# Designing a nanobody against a DUF1318 protein

A lone tyrosine is the only aromatic residue in a largely helical site on the target, a DUF1318 domain-containing protein from Alteromonadales. The rest of the site mixes aliphatic, polar and charged side chains. All structures and binding effects described here are predicted by computation, not measured in a laboratory.

Target sequence: MKKWLILLFCALSFNVMALDLQGAKEKGLVGERPDGMVGVVVQSAEAKQVVKSINAKRLQAYKKIASKNNMSVDQVAVLAGEKAIQKTPKGQFILNGAGKWVKK

Starting nanobody: EVQLVESGGGLVQAGGSLRLSCAASGFTVSSYPMDWYRQAPGKQRVVVASILRSGRTFYSNSVKGRFTISRDNAKNTVYLQMNSLKPEDTAVYYCAADLNPGFDFDPDYWGQGTQVTVSS

Here is the predicted structure of the unmutated complex.
């Protein structure tokens, strides 16, 4: 009786999860922040959902790294953010020191 | 070929100082994050200090205020100045280079390590 609810839920999840972080960055919808989080560049429901989902996963990873290495979560996040900005390909967005989105 | 060669380890009394050096070849140290890790007996290898491309530095809480990471770009060398050493700083110290930086603390290249032993 619940099997067709699972299939419908999976179909809805597929539509919601069609835009991943890589695709959102390539489309210029989201970008890297120096605090280690992703930010919305172009407002949309899709961009907001990607940002919310990815930042929750990143925060969990930062907490694990901070505990292992005896660092604060904020230190780990800033360290990761600077590394992620350095790795960001040409044409994708990063948040600069003035709080403005710029293309690499 | 990328190589990292650590030096400067040894035996020192508690309260003493050591300076570790990491001579790098095959890449420019100022272009990538450079790390010092340590592995104490029976423990996991953990980061103690990092210096980013920007020159910004980060330290674990166990060494903050006592250790200083720095680099000499002309010598393509990274340093770890270790002051006020404690017996719990006893470990093998590794230089590491992160040529594919991200948020996962997964350096691509490692030196062979240098032993630091702090006696009480």
């Amino acid at each position: 009786m619940k099997k067709w609810l699972i299939l419908l839920f999976c179909a809805l999840s597929f539509n919601v999860m069609a835009l991943d972080l890589q695709g959102a960055k390539e489309k210029g919808l989201v970008g890297e922040r120096p605090d280690g989080m992703v930010g919305v560049v172009v407002q949309s429901a899709e961009a907001k959902q990607v940002v919310k989902s990815i930042n929750a996963k990143r925060l969990q990873a930062y907490k694990k790294i901070a505990s292992k290495n005896n660092m604060s979560v904020d230190q780990v996040a800033v360290l990761a953010g600077e590394k992620a900005i350095q790795k960001t390909p040409k044409g994708q967005f990063i948040l600069n020191g003035a709080g403005k989105w710029v293309k690499k | 070929e990328v190589q990292l060669v650590e030096s400067g380890g040894g035996l020192v009394q508690a309260g003493g100082s050591l300076r570790l050096s990491c001579a790098a070849s095959g890449f420019t140290v100022s272009s990538y994050p450079m790390d010092w890790y340590r592995q104490a007996p029976g423990k996991q290898r953990v980061v103690v200090a990092s210096i980013l491309r920007s020159g910004r530095t980060f330290y674990s809480n166990s060494v903050k205020g006592r250790f200083t990471i720095s680099r000499d770009n002309a010598k393509n060398t990274v340093y770890l100045q270790m002051n006020s050493l404690k017996p719990e700083d006893t470990a093998v110290y590794y230089c590491a280079a992160d040529l594919n930086p991200g948020f996962d603390f997964d350096p691509d290249y490692w030196g062979q390590g240098t032993q630091v032993t702090v006696s009480s």

Numbering runs sequentially along each chain, without an antibody scheme. Target residues are labelled as such, and all others belong to the nanobody, whose binding loops are CDR1, CDR2 and CDR3. Each variant is made from and compared with the parent, the best design so far.

Variant 1. L52 in CDR2 rests against target L79, E82 and K83. In CDR3, N100 grazes target K87 and D108 has no lasting contact. What do L52A, N100G and D108S do together? Prediction: The variant is inferior by the score and is set aside. It cannot be placed reliably on the target. Lost leucine packing is a plausible cause, but the three effects cannot be separated.

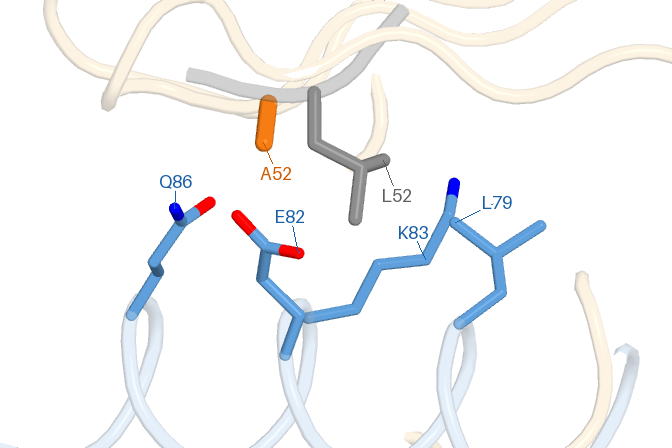
L52A beside target L79, E82, K83 and Q86, with the old side chain gray, the new one orange and target residues blue. These views use one predicted model apiece and draw its polar contacts as dashes; the text goes by what most predictions agree on, which may be fewer bonds.

Variant 2. F105 in CDR3 lies against target I65 and L79. How does F105N fare? Prediction: The mutation is predicted to be damaging, so the parent stays. No dependable binding arrangement emerges. A small polar amide is probably a poor substitute for a ring that covers two hydrophobic side chains.

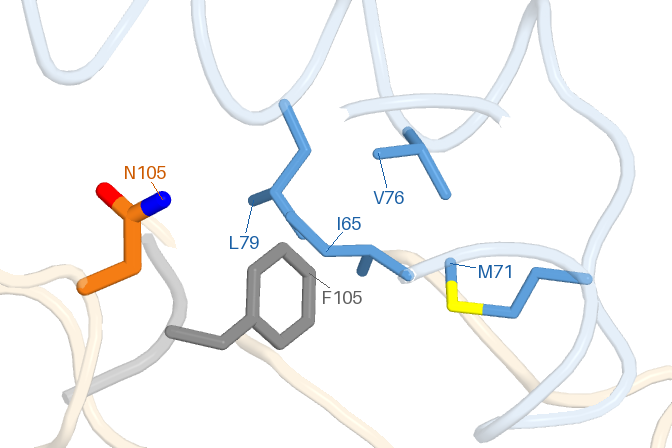
F105N laid onto the parent's pose, with target I65, M71, V76 and L79.

Variant 3. R53 in CDR2 leans on target Q86. What follows from shortening it with R53S? Prediction: The variant is superior by the score and becomes the parent. S53 only brushes target Q86, so added contact does not explain the gain. Removing a long, flexible, positive side chain near a lysine-bearing helix may lower the cost of binding.

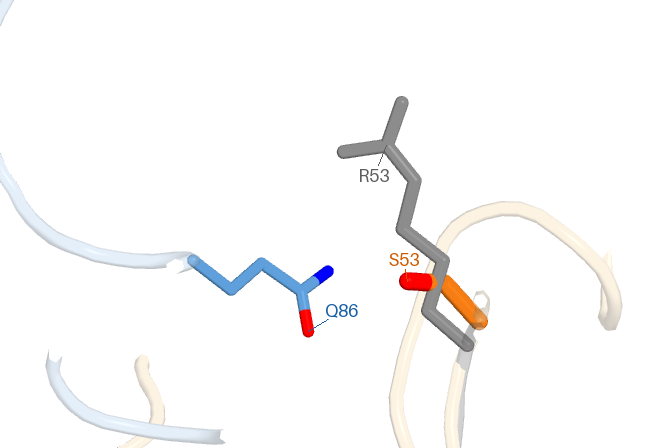
R53S beside target Q86.

Variant 4. F58 in CDR2 covers target V78 and L79, N100 grazes target K87, and F105 now meets target I65, V76 and L79. What is the effect of F58I, N100I and F105N? Prediction: This is a large predicted loss, and the parent is kept. The binder has no reliable placement. F105N is already unfavorable alone, and removing a second ring from around target L79 may compound the harm.

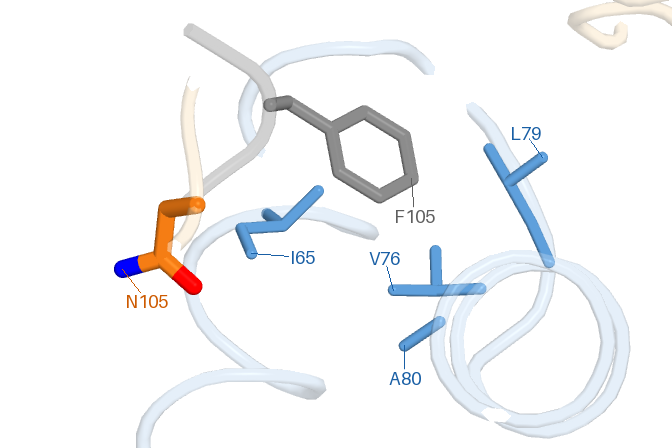
F105N with target I65, V76, L79 and A80.

Variant 5. Y59 in CDR2 makes a backbone hydrogen bond to target Q75. What does Y59W do? Prediction: It is predicted to destabilize the complex and is dropped. W59 keeps the same bond, which does not directly involve its side chain. The contacts leave the loss unexplained.

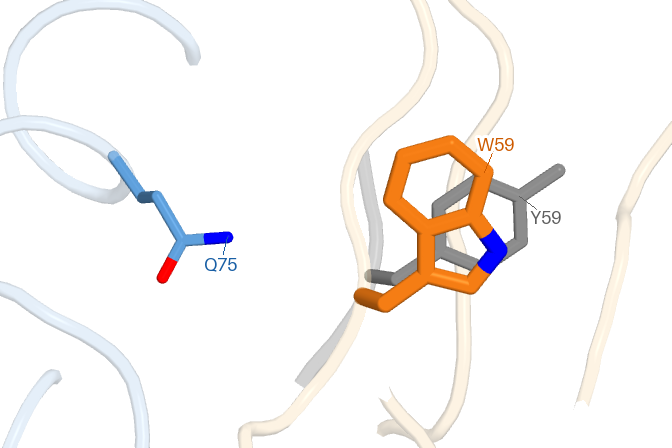
Y59W beside target Q75.

Variant 6. P33 in CDR1 sits against target K83 and Q86. How does P33A compare? Prediction: It is predicted to be tolerated, with about the same standing as the parent, which is retained. A33 still touches target K83 but leaves target Q86. Elsewhere, P101 loses contact with target K83, while D98 gains a salt bridge and a backbone hydrogen bond to target K87. Alanine, compact and nonpolar like proline, seems to fit, and the other shifts may offset one another.

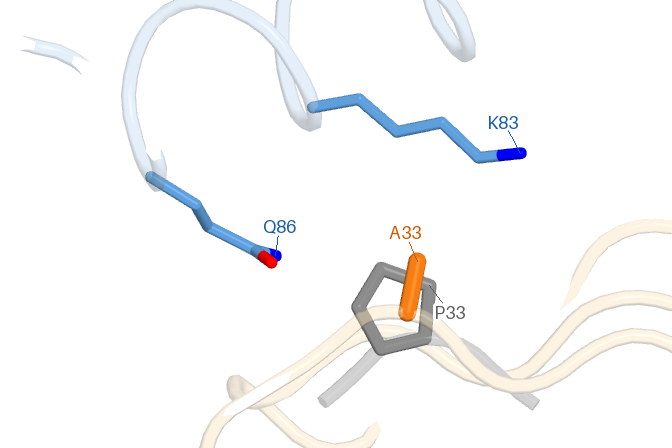
P33A with target K83 and Q86.

Variant 7. L52 contacts target L79, E82 and K83, Y59 has its backbone bond to target Q75, and F103 in CDR3 nestles among target R58, Y62 and A84. What comes of L52S, Y59A and F103E? Prediction: The variant is far inferior by the score and is discarded. No trustworthy complex emerges. All three mutations remove nonpolar surface, and any attraction between glutamate and target R58 apparently cannot compensate.

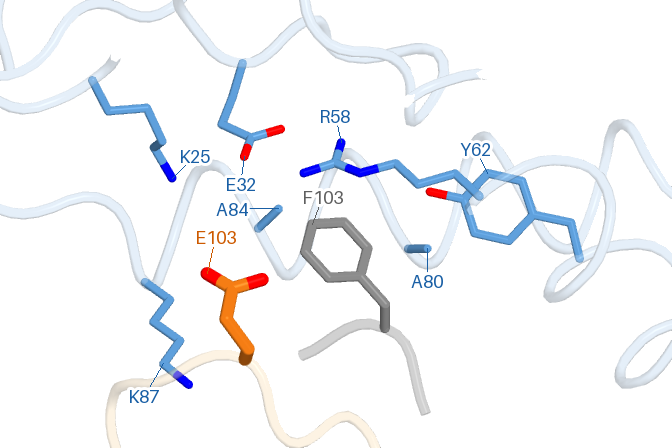
F103E laid onto the parent's pose, with target residues including R58, Y62, A80 and A84.

Variant 8. D98 in CDR3 forms a salt bridge with target K83, N100 skims target K87, and F103 touches target R58, Y62 and A84. How do D98N, N100K and F103W fare together? Prediction: They are predicted to be advantageous, and all three enter the parent. N98 rests against target K83, and K100 makes a backbone hydrogen bond to target K87. W103 contacts target R58, A61 and Y62, and hydrogen bonds to that tyrosine. Elsewhere, S62 bonds to target N70, F105 gains a backbone bond to target K83 and P101 moves to target P89, while S31 and L52 each give up a contact. Tryptophan's broader ring and NH group may help, but credit belongs to the set.

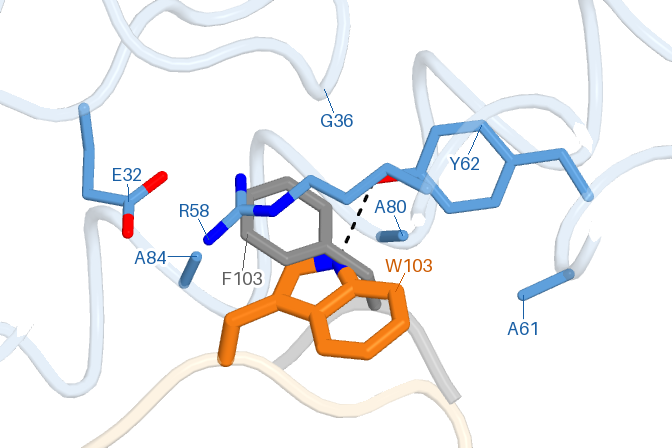
F103W with the parent laid onto the variant's pose, near target R58, A61, Y62 and A84.

Variant 9. P33 still lies against target K83 and Q86. What happens with P33N? Prediction: The mutation is predicted to be severely damaging, so proline stays. The binder finds no convincing position. Since alanine is tolerated in an earlier parent, the trouble probably lies more in adding a polar amide than in losing the proline ring.

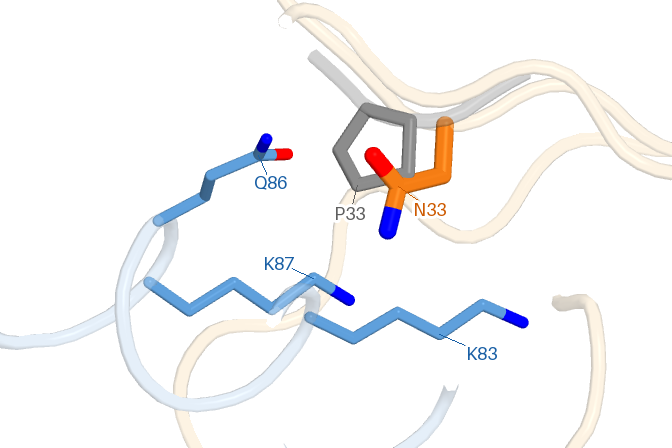
P33N with target K83, Q86 and K87.

Variant 10. D104 in CDR3 has only glancing contact with target K87. What does D104S do? Prediction: It brings a large predicted gain and is carried forward. S104 itself only brushes target K83 and K87. However, G102 gains backbone hydrogen bonding with target K87, including a link between the two main chains, and S53 gains a backbone bond to target Q86. The benefit looks indirect: a small neutral residue may let the loop settle against the end of the helix.

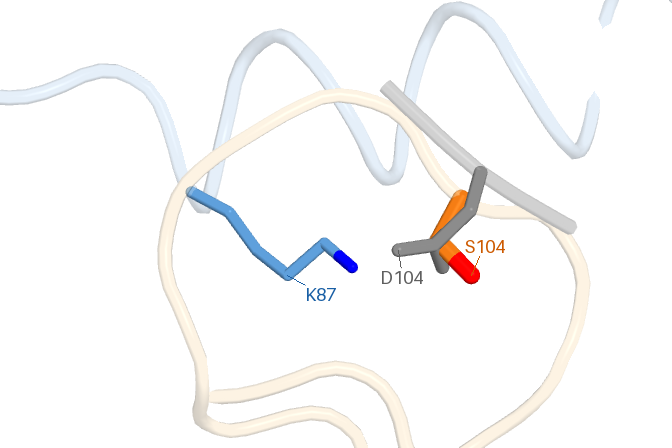
D104S beside target K87.

Variant 11. S31 in CDR1 now has no lasting contact, N98 touches and hydrogen bonds to target K83, and W103 meets target R58, Y62 and A84 while bonding to the tyrosine. What is the result of S31R, N98S and W103G? Prediction: The variant is inferior by the score, leaving the parent unchanged. R31 makes a backbone bond to target Q86, S98 touches target K87, and D108 forms a salt bridge with that lysine, but G103 has no stable partner. Losing the large ring plausibly outweighs the additions.

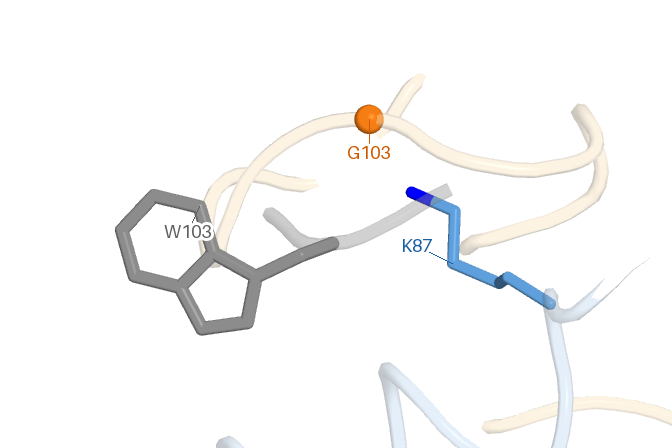
W103G with the parent laid onto the variant's pose, showing target K87.

Variant 12. L52 now rests on target E82 and Q86, W103 sits among target R58, Y62 and A84, and D106 makes no regular contact. How do L52A, W103F and D106T compare with the parent? Prediction: They are predicted to destabilize the complex and are not kept. A52 retains only target E82, and T106 has no steady partner. F103 contacts target R58, Y62, A80 and A84 but lacks the hydrogen bond. The S53 backbone bond to target Q86 and the N98 bond to target K83 also disappear. Reduced packing at 52 and the missing bonds may both contribute.

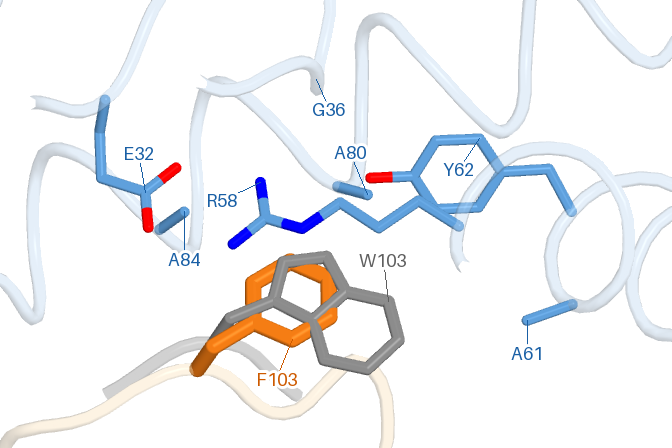
W103F among target residues including R58, A61, Y62, A80 and A84.

Variant 13. P33 keeps its contacts with target K83 and Q86. What does the longer side chain of P33Q bring? Prediction: The result is a large predicted loss, and the parent stands. The bound arrangement is too uncertain to read. As with asparagine, a polar amide seems poorly suited to a spot that accepts proline or alanine.

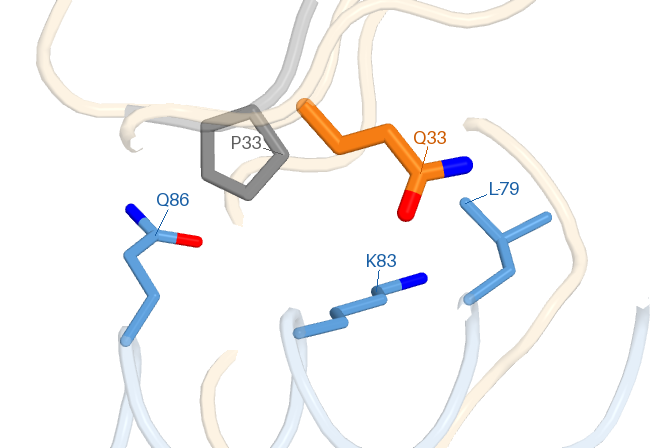
P33Q with target L79, K83 and Q86.

Variant 14. L52 touches target E82 and Q86. What is the effect of placing a positive charge there with L52R? Prediction: The variant is far inferior by the score and is dropped. There is no reliable placement, and so no evidence of a salt bridge to target E82. Arginine may be too long or too costly to strip of water here.

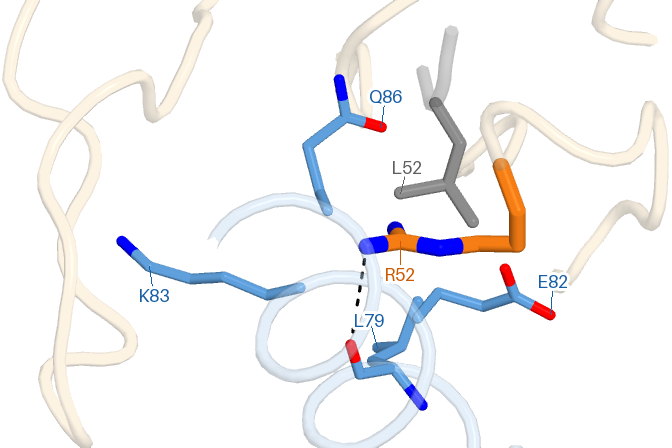
L52R with target L79, E82, K83 and Q86.

Variant 15. What if the same leucine, against target E82 and Q86, becomes aromatic through L52W? Prediction: The mutation is predicted to destabilize the complex strongly, so leucine remains. W52 reaches target L79, E82 and Q86. Meanwhile, S50 loses target L79, F58 trades target V78 for target M71, and Y59 loses its backbone bond to target Q75. The bulky ring appears to win its own contacts by displacing the rest of CDR2.

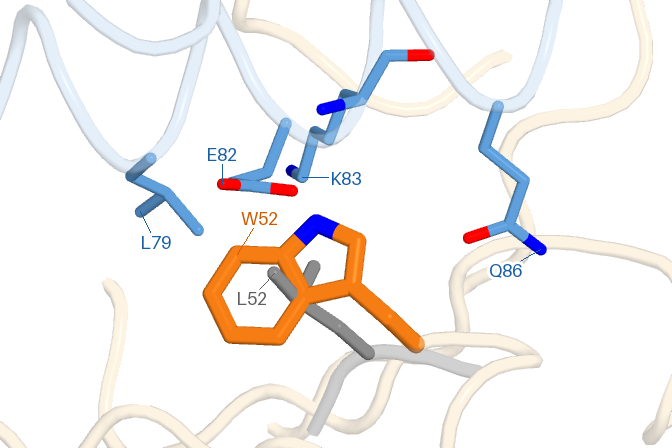
L52W with target L79, E82, K83 and Q86.

Variant 16. L52E puts a negative charge where leucine meets target E82 and Q86. How does it fare? Prediction: It is predicted to be highly damaging and is set aside. E52 touches only target E82. F58 again shifts from target V78 to target M71, Y59 loses its bond to target Q75, and framework N61 loses its main-chain pairing with target N70. Repulsion between the glutamates may contribute, but with arginine and tryptophan also unfavorable, the broader inference is a preference for a medium-sized nonpolar residue.

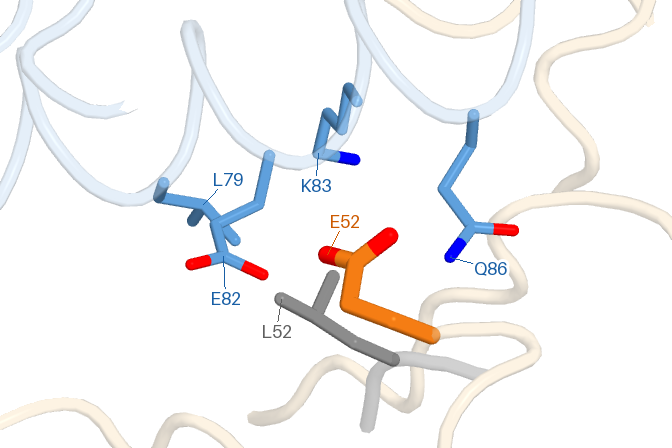
L52E with target L79, E82, K83 and Q86.

Variant 17. S53 now has both backbone and side-chain hydrogen bonds with target Q86. What follows from S53L? Prediction: This is a large predicted loss, and serine is retained. L53 lies against target Q86 without either bond. N98 moves from target K83 to target K87, and S62 loses its bond to target N70. Together with the arginine comparison, this suggests that the position suits a small polar side chain.

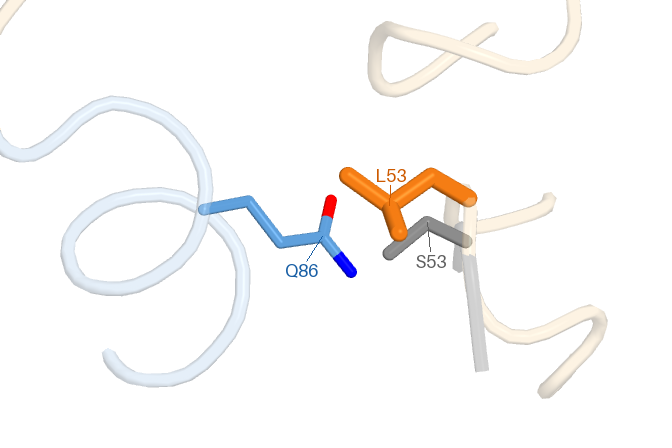
S53L beside target Q86.

Variant 18. N98 bonds to target K83, K100 now just grazes target K87, and W103 contacts target R58, Y62 and A84. What happens when N98D, K100N and W103F restore the starting residues? Prediction: The variant is far inferior by the score, and the parent holds. D98 forms a salt bridge with target K87, and N100 makes a backbone bond to it, but G102 loses its bonds to that lysine. F103 touches target R58 and Y62 without hydrogen bonding. The parent's trio seems to support the loop arrangement seen with S104, although no member is tested alone.

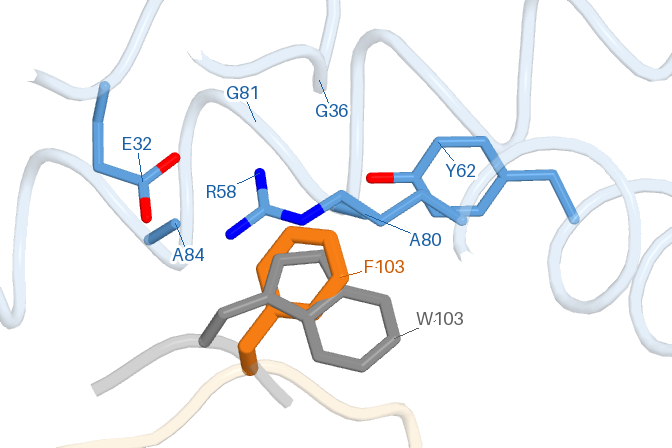
W103F near target residues including R58, Y62, A80 and A84.

The best design is variant 10, which carries R53S, D98N, N100K, F103W and D104S. It is far superior to the start by the score, and its interface is predicted with confidence.

Final sequence: EVQLVESGGGLVQAGGSLRLSCAASGFTVSSYPMDWYRQAPGKQRVVVASILSSGRTFYSNSVKGRFTISRDNAKNTVYLQMNSLKPEDTAVYYCAANLKPGWSFDPDYWGQGTQVTVSS

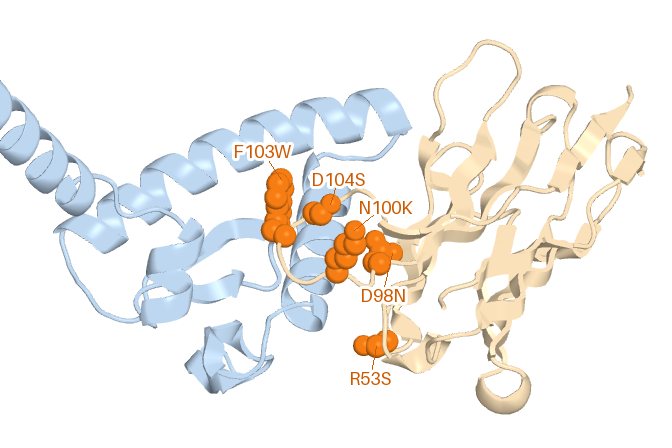
The final complex, with the target pale blue, the binder pale orange and side chains that differ from the start as orange spheres.

The predictions favor a binder that covers the target's hydrophobic patch with aromatic rings: F58 on target V78 and L79, and F105 on target I65, V76 and L79. Of these, only F105 is tested alone. They also favor W103 against target Y62, in company with N98 and K100. Position 52 does best with leucine, and position 33 with compact, nonpolar proline or alanine.

Around this core, the predictions favor serine at 53 and 104, accompanied by hydrogen bonds from S53 to target Q86 and from G102 to target K87. In the final model, Y59 bonds to target Q75, framework V47, N61 and S62 hold target N69 and N70, and D35 and R56 form salt bridges with target K83 and E82, respectively.

The changes to avoid, by these predictions, are amides at 33, charge or a bulky ring at 52, large side chains at 53, tryptophan at 59, aspartate at 104 and asparagine at 105. An added contact or salt bridge is no guarantee of a predicted gain, especially when nearby backbone hydrogen bonds are lost.